The starting design is a 122-residue nanobody directed at serine/threonine-protein phosphatase 5-like from rosids. The target sequence may represent a single domain of that protein.

Target: MLYCKGAAHKFTQAIELYTQAIELNDKNVVYYANRAFAHLRLEEYGSAIQDATKAIEVDPKYSKGYYRRGAAHLAMGKFKEALKDFQQVKKICPNDIDASKKLKEC

Starting design: QVQLAESGGGLVQAGGSLRLSCAASGRLDTFNAIGWFRQAPGKERDFVAGILNKFGFRYYADSVKGRFTITRDNYKNTLYLQMDSLKPEDTAVYYCKGVRRISSSSGKYEVWGQGTLVTVSS

All structures and outcomes here come from computation, and none has been measured in an experiment. Residues are numbered sequentially along each chain, not by an antibody convention, and every edit is made in the binder.

The nanobody sits against a largely helical surface. Its Ala33, Phe37, Lys97 and Val99 gather around target Leu24, and Lys97 also hydrogen-bonds to that residue's backbone. In the binder's CDR2 loop, Leu52, Phe55 and Phe57 cover target Leu17, while Tyr59 lies against target Ala21 and Tyr31. Salt bridges link binder Arg101 to target Glu16 and Glu23, and binder Glu44 to target Lys27.

## Trial 1: CDR1 and position 108

With N32R/I34L/K108I, predicted affinity increases over the starting design, and the variant becomes the running best. Binder Asn32 only grazes the target, whereas Arg32 forms salt bridges with target Glu16 and Glu23. Binder Ile108 rests against Glu23 more fully than the lysine does, and position 34 stays marginal. Either new interaction could account for the gain.

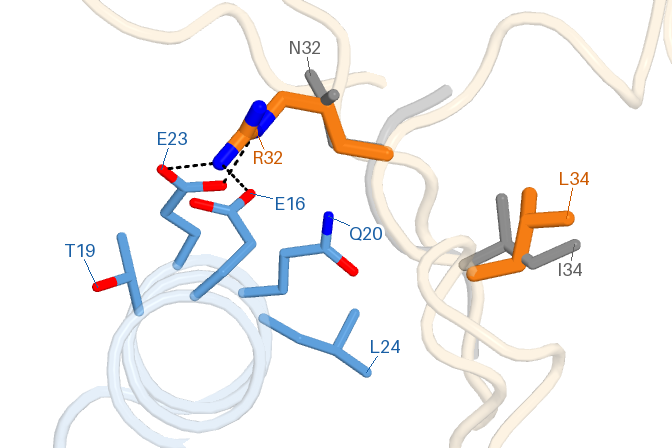
N32R and I34L near target Glu16, Gln20, Glu23 and Leu24, with old side chains in gray, new ones in orange and target residues in blue. Only one of the repeated predictions is pictured each time, with dashes for its possible hydrogen bonds; the discussion ignores those that don't recur across predictions.

## Trial 2: positions 50, 57 and 59

G50D/F57I/Y59R is predicted to destabilize the complex greatly and is not kept. Binder Ile57 meets target Leu17, where Phe57 in the running best touches Met1 and Leu2, and binder Arg59 hydrogen-bonds to target Tyr31. Binder Asp50 presses against target Leu24. Stripping water from charged groups beside this nonpolar patch probably costs more than the new contacts return.

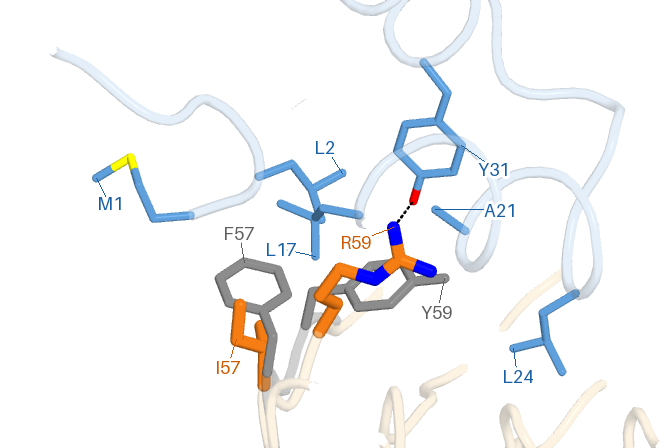
Y59R and F57I with target Met1, Leu2, Leu17, Ala21 and Tyr31.

## Trial 3: positions 34, 35 and 59

L34N/G35A/Y59F leaves predicted affinity about the same, so the running best stands. Binder Ala35 reaches target Leu24, and Phe59 adds contact with target Ala21. However, binder Phe37 and Lys97 lose their packing against Leu24, and binder Leu52 loses Ala21, so gains and losses may cancel.

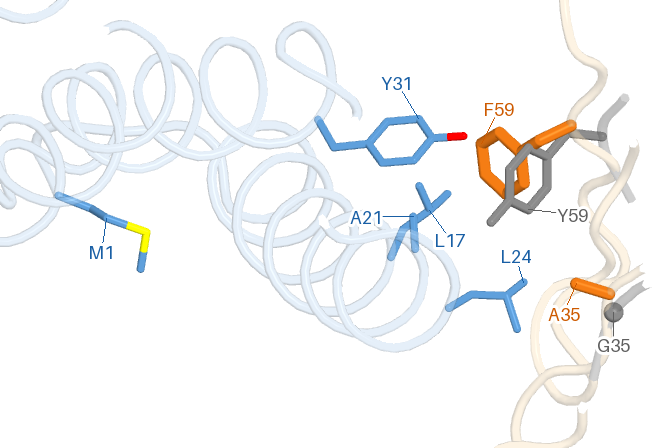
Y59F and G35A with target Ala21, Leu24 and Tyr31.

## Trial 4: positions 33, 35 and 57

A33L/G35H/F57Y is expected to reduce affinity sharply and is set aside. The variant cannot be placed reliably on the target, so its contacts are unknown. In the running best, binder Ala33 and Gly35 both lie by target Leu24, and enlarging the two may leave too little room for it.

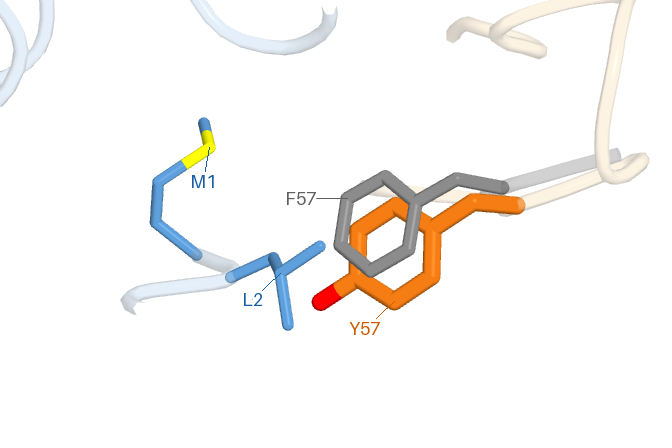
F57Y near target Met1 and Leu2, with the variant laid onto the earlier design's pose.

## Trial 5: positions 35, 52 and 108

Predicted affinity decreases with G35D/L52Y/I108V, and the edits are dropped. The nanobody adopts a different pose: binder Leu52 lies across target Leu17, Gln20 and Ala21, but Tyr52 meets target Gly46 and Met76 and hydrogen-bonds to Lys78. The move suggests that the original site accommodates the added charge or bulk poorly.

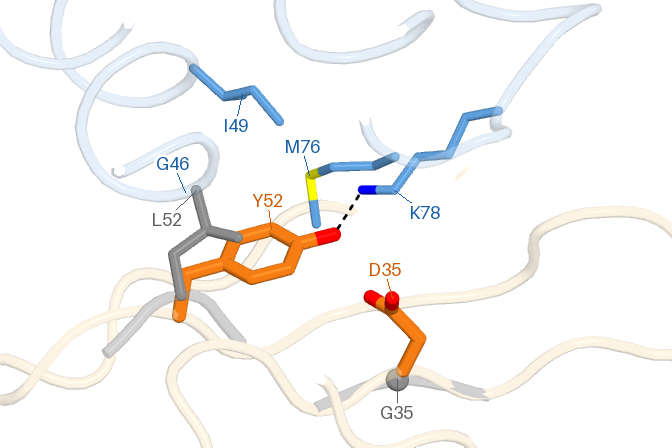
L52Y and G35D near target Gly46, Met76 and Lys78, with the old binder laid onto the new pose.

## Trial 6: positions 57 and 59

F57V/Y59F is predicted to stabilize the complex, and both edits join the running best. Binder Val57 gives up the ring's contacts with target Met1 and Leu2 and only brushes Leu17. Binder Phe59, lacking the hydroxyl, touches target Ala21 as well as Tyr31. A nonpolar ring plausibly suits these neighbors, although the same edit brings no net gain in the combination of trial 3.

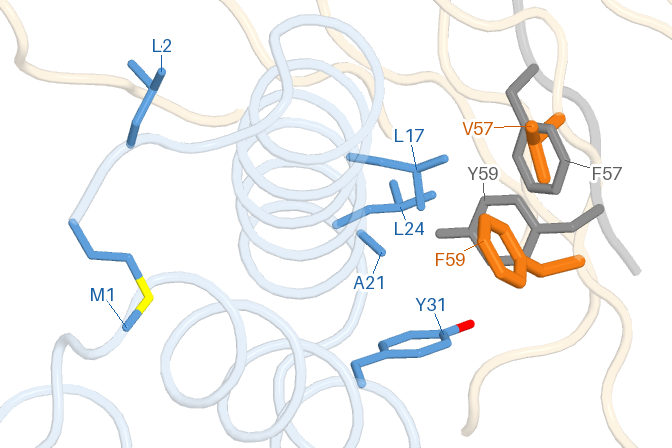
Y59F and F57V with target Met1, Leu2, Leu17, Ala21 and Tyr31.

## Trial 7: positions 55, 59 and 108

F55T/F59E/I108M is expected to reduce affinity and is not carried forward. Binder Phe55 spans target Glu16, Leu17 and Gln20, while Thr55 scarcely reaches Leu17. Binder Glu59 hydrogen-bonds to target Tyr31 but loses Ala21, and binder Met108 preserves the contact with target Glu23. Lost nonpolar coverage from the two rings is a likely cause.

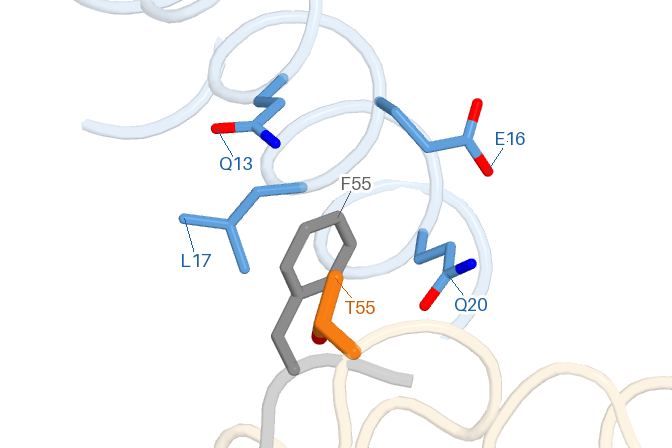
F55T beside target Gln13, Glu16, Leu17 and Gln20.

## Trial 8: positions 34 and 59

With L34M/F59Y, predicted affinity decreases, leaving the running best in place. Binder residue 34 remains at the fringe of target Leu24, and either ring at 59 touches target Ala21 and Tyr31. The contacts do not explain the loss, though its direction agrees with trial 6 in suggesting a preference for phenylalanine over tyrosine.

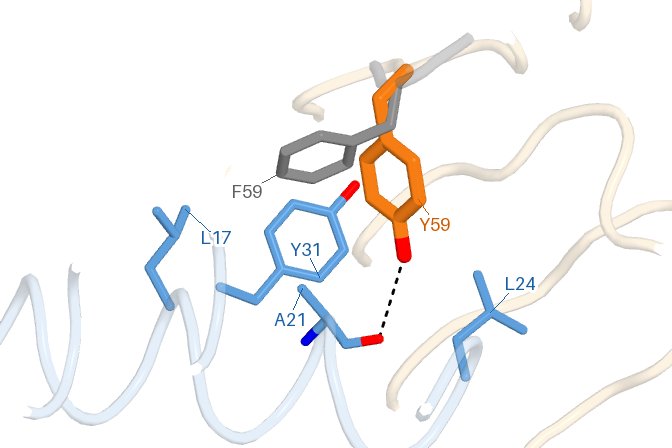
F59Y beside target Leu17, Ala21, Leu24 and Tyr31.

## Trial 9: aliphatic residues at 55, 59 and 108

F55L/F59L/I108V has little effect on predicted affinity and is not adopted. Binder Leu55 keeps target Leu17 but loses Glu16 and Gln20. Binder Leu59 only skims its neighbors, and Val108 still meets target Glu23. New contacts from binder Phe37 to target Asn25 and binder Val57 to target Leu17 may compensate. Compared with trial 7, smaller side chains seem easier to tolerate when they stay nonpolar.

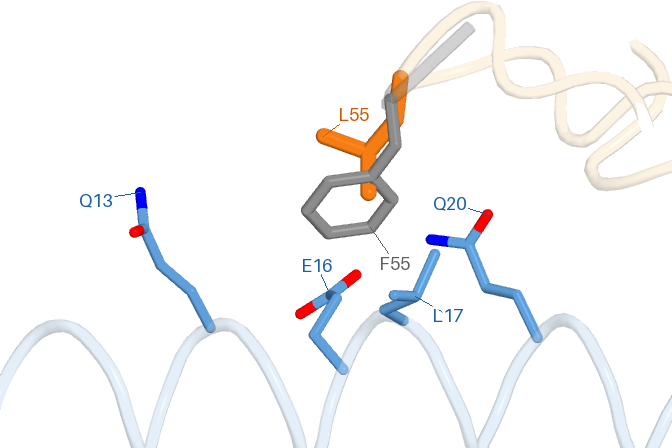
F55L beside target Glu16, Leu17 and Gln20.

## Trial 10: positions 32, 54 and 55

R32S/K54R/F55I is predicted to destabilize the complex and is discarded. The salt bridges from binder Arg32 to target Glu23 and binder Lys54 to target Glu16 both disappear, even though Arg54 retains the charge. Binder Ile55 holds only target Leu17. Binder Arg101 pairs with both glutamates instead, apparently without making up the whole loss.

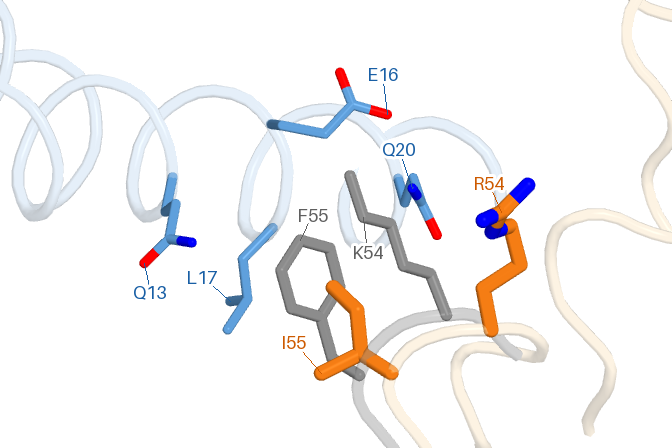
F55I and K54R with target Gln13, Glu16, Leu17 and Gln20.

## Trial 11: positions 35 and 97

Predicted affinity decreases steeply with G35Q/K97G, and the running best is unchanged. Binder Gly97 loses both the lysine's packing against target Leu24 and its hydrogen bond to that backbone. Binder Gln35 now touches Leu24, but binder Phe37, Leu52 and Val99 each lose a contact. A missing anchor, crowding at 35 or both could be responsible.

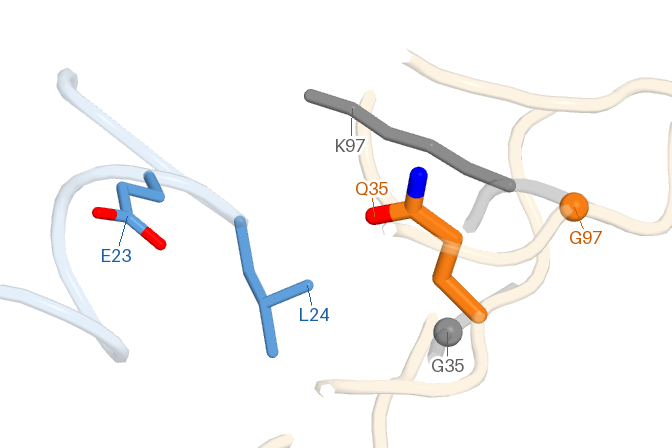
K97G and G35Q with target Glu23 and Leu24.

## Trial 12: positions 53, 105 and 107

N53I/S105T/G107D is expected to enhance affinity, and the variant becomes the running best. None of these binder positions touches the target consistently, before or after, so contacts do not explain the gain. An indirect effect on the shape of CDR2 or CDR3 is possible.

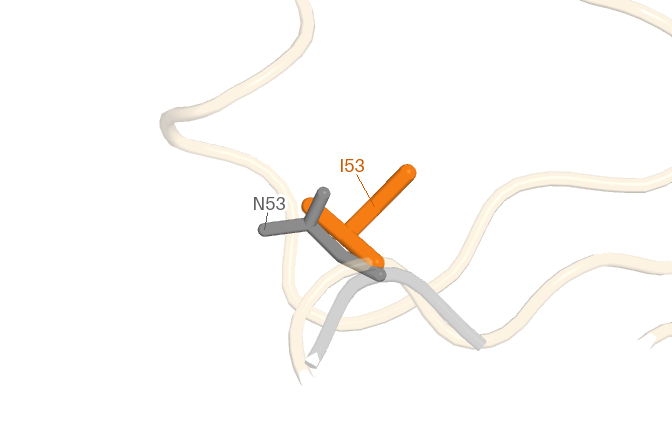
N53I, with no target residue close enough to be drawn.

## Trial 13: three CDR3 positions

After S104G/S106T/E110I, predicted affinity is essentially unchanged, and the edits are not retained. Binder positions 104 and 106 still make no lasting contact, and Ile110 only grazes target Glu23. This fits a stretch of loop that contributes little directly to the interface.

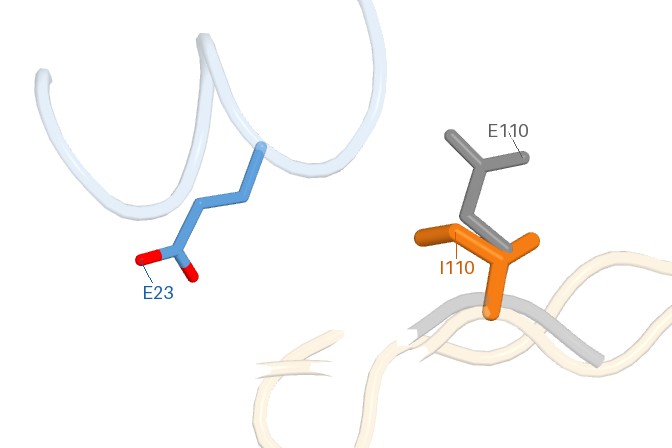
E110I near target Glu23.

## Trial 14: positions 34, 50 and 54

L34V/G50I/K54Y is predicted to destabilize the complex strongly and is rejected. Binder Tyr54 loses the lysine's salt bridge to target Glu16, while binder Val34 stays peripheral. Binder Ile50 gains contact with target Ala21 and Leu24, but binder Phe47 loses Leu24. As in trial 2, a side chain at 50 adds contact in a variant that fares much worse, which suggests that it intrudes on a close fit.

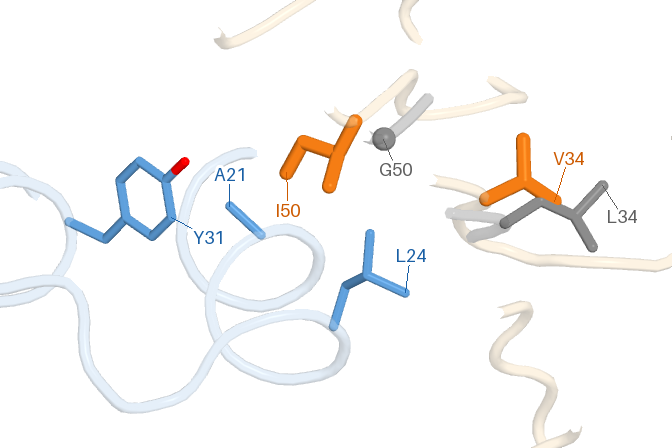
G50I and L34V with target Ala21, Leu24 and Tyr31.

## Trial 15: positions 52, 59 and 108

L52N/F59K/I108V is expected to reduce affinity substantially, so the running best stays. Binder Asn52 hydrogen-bonds to target Gln20, but both it and Lys59 lose target Ala21, and binder Phe55 loses Gln20. Binder Val108 keeps target Glu23. The polar replacements appear to be poor substitutes for hydrophobic cover over the alanine.

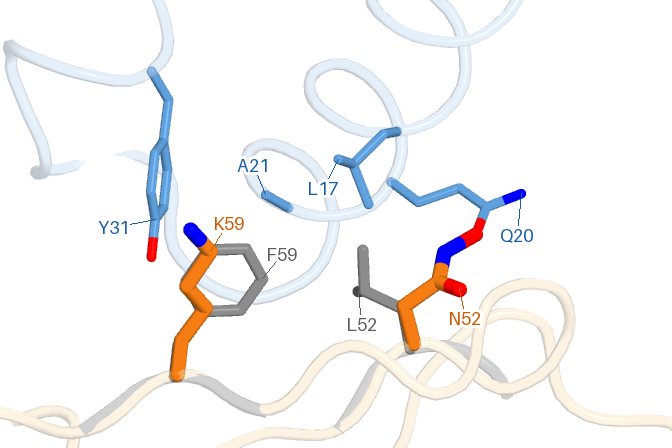
L52N and F59K with target Leu17, Gln20, Ala21 and Tyr31.

## Trial 16: positions 32, 35 and 55

With R32N/G35D/F55R, predicted affinity decreases greatly, and the variant is dropped. No dependable pose emerges from which to read contacts. Judging from the running best, the edits would remove a salt bridge to target Glu23 and bring charges close to target Leu24 and Leu17, both hydrophobic.

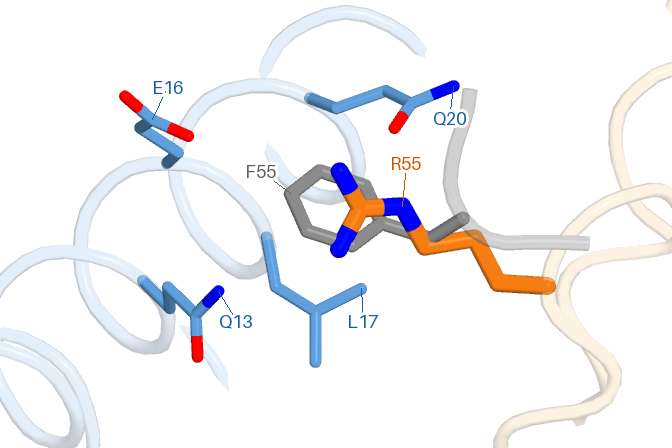
F55R with target Gln13, Glu16, Leu17 and Gln20.

## Trial 17: positions 32 and 34

R32T/L34V makes no clear difference to predicted affinity and is not taken up. Binder Thr32 loses the salt bridge to target Glu23, and binder Val34 remains marginal. Binder Arg101 now pairs with target Glu16 and Glu23, which may make Arg32 dispensable. The same handover occurs in trial 10, hinting that the loss there owes more to positions 54 and 55.

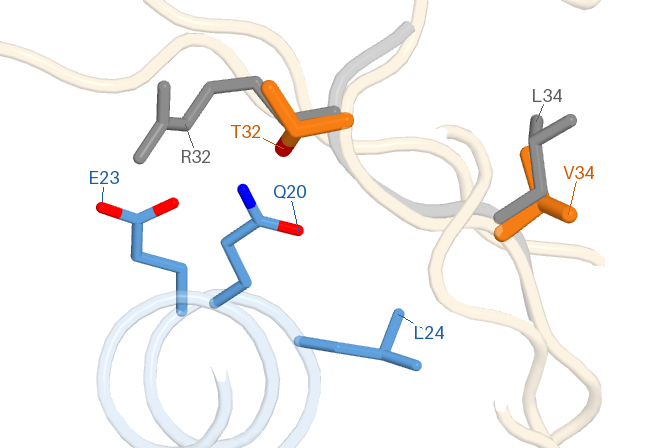
R32T and L34V with target Gln20, Glu23 and Leu24.

## Trial 18: positions 52 and 55

L52Y/F55W is predicted to destabilize the complex severely and is not kept. Both binder positions retain their partners, with Tyr52 adding target Leu24 and Trp55 adding target Gln13. These broader contacts do not account for the loss, though the larger rings may strain the fit of CDR2 against the helix.

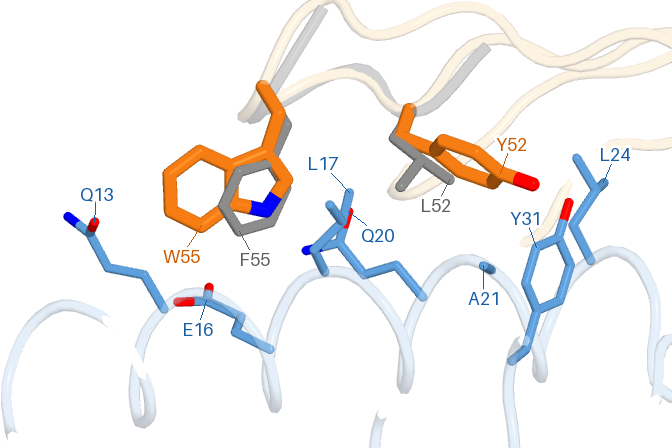
L52Y and F55W with target Gln13, Leu17, Gln20, Ala21 and Leu24.

## Trial 19: positions 32, 35 and 52

R32A/G35P/L52N is expected to reduce affinity by a wide margin, and the running best holds. The variant's placement is too uncertain to assign contacts. Proline may distort the binder's backbone near target Leu24, while the other edits remove a charged partner for target Glu23 and a hydrophobic one for Leu17 and Ala21.

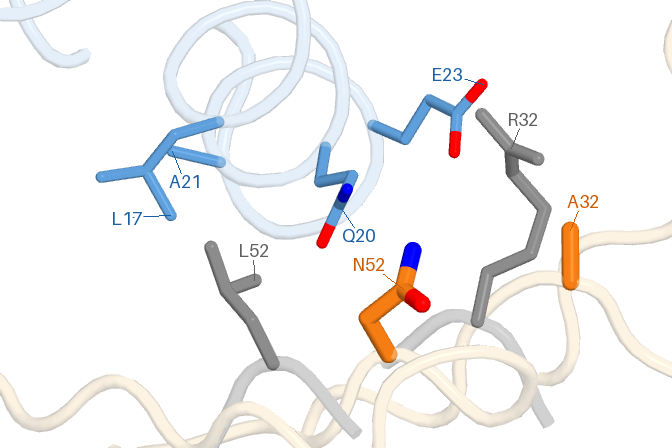
L52N and R32A with target Leu17, Gln20, Ala21 and Glu23.

## The final design

The overall best is the design from trial 12, carrying N32R/I34L/N53I/F57V/Y59F/S105T/G107D/K108I. Its predicted affinity is far higher than that of the starting design, and its interface is modelled with confidence.

Final design: QVQLAESGGGLVQAGGSLRLSCAASGRLDTFRALGWFRQAPGKERDFVAGILIKFGVRFYADSVKGRFTITRDNYKNTLYLQMDSLKPEDTAVYYCKGVRRISSTSDIYEVWGQGTLVTVSS

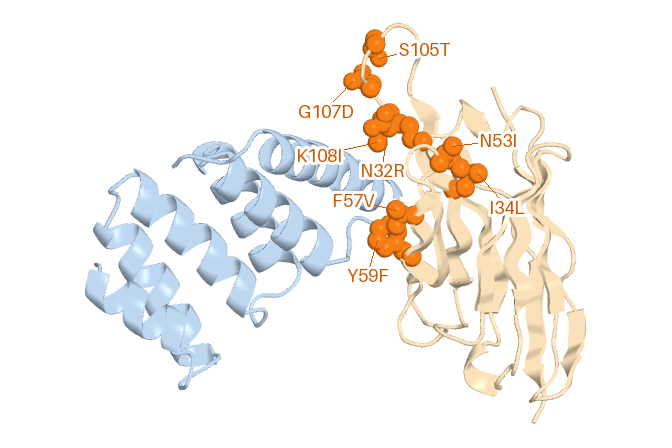
The whole final complex, with the target in pale blue, the binder in pale orange and side chains that differ from the start as orange spheres.

## What the target wants from a binder

The predictions favor close hydrophobic cover over target Leu17, Ala21, Leu24 and Tyr31, although every trial combines edits, so preferences at single positions are inferences. Binder Ala33, Phe37, Phe47 and Val99 surround target Leu24, with binder Lys97 hydrogen-bonding to its backbone. Binder Leu52, Phe55 and Phe59 cover the rest of the patch, and leucine appears tolerable at 55 and 59.

At the edge, the predictions favor positive partners for target Glu16 and Glu23. Binder Lys54 and Arg32 supply them, and Arg101 seems able to stand in for Arg32. Isoleucine or valine at binder position 108 adds nonpolar contact with target Glu23.

The favored designs also stay small near target Leu24, with glycine at binder position 50 and glycine or alanine at 35. The predictions argue against larger residues at those two sites, polar or charged replacements at 52, 55 and 59, bulkier rings at 52 and 55 together, and removal of the binder's Lys54 or Lys97.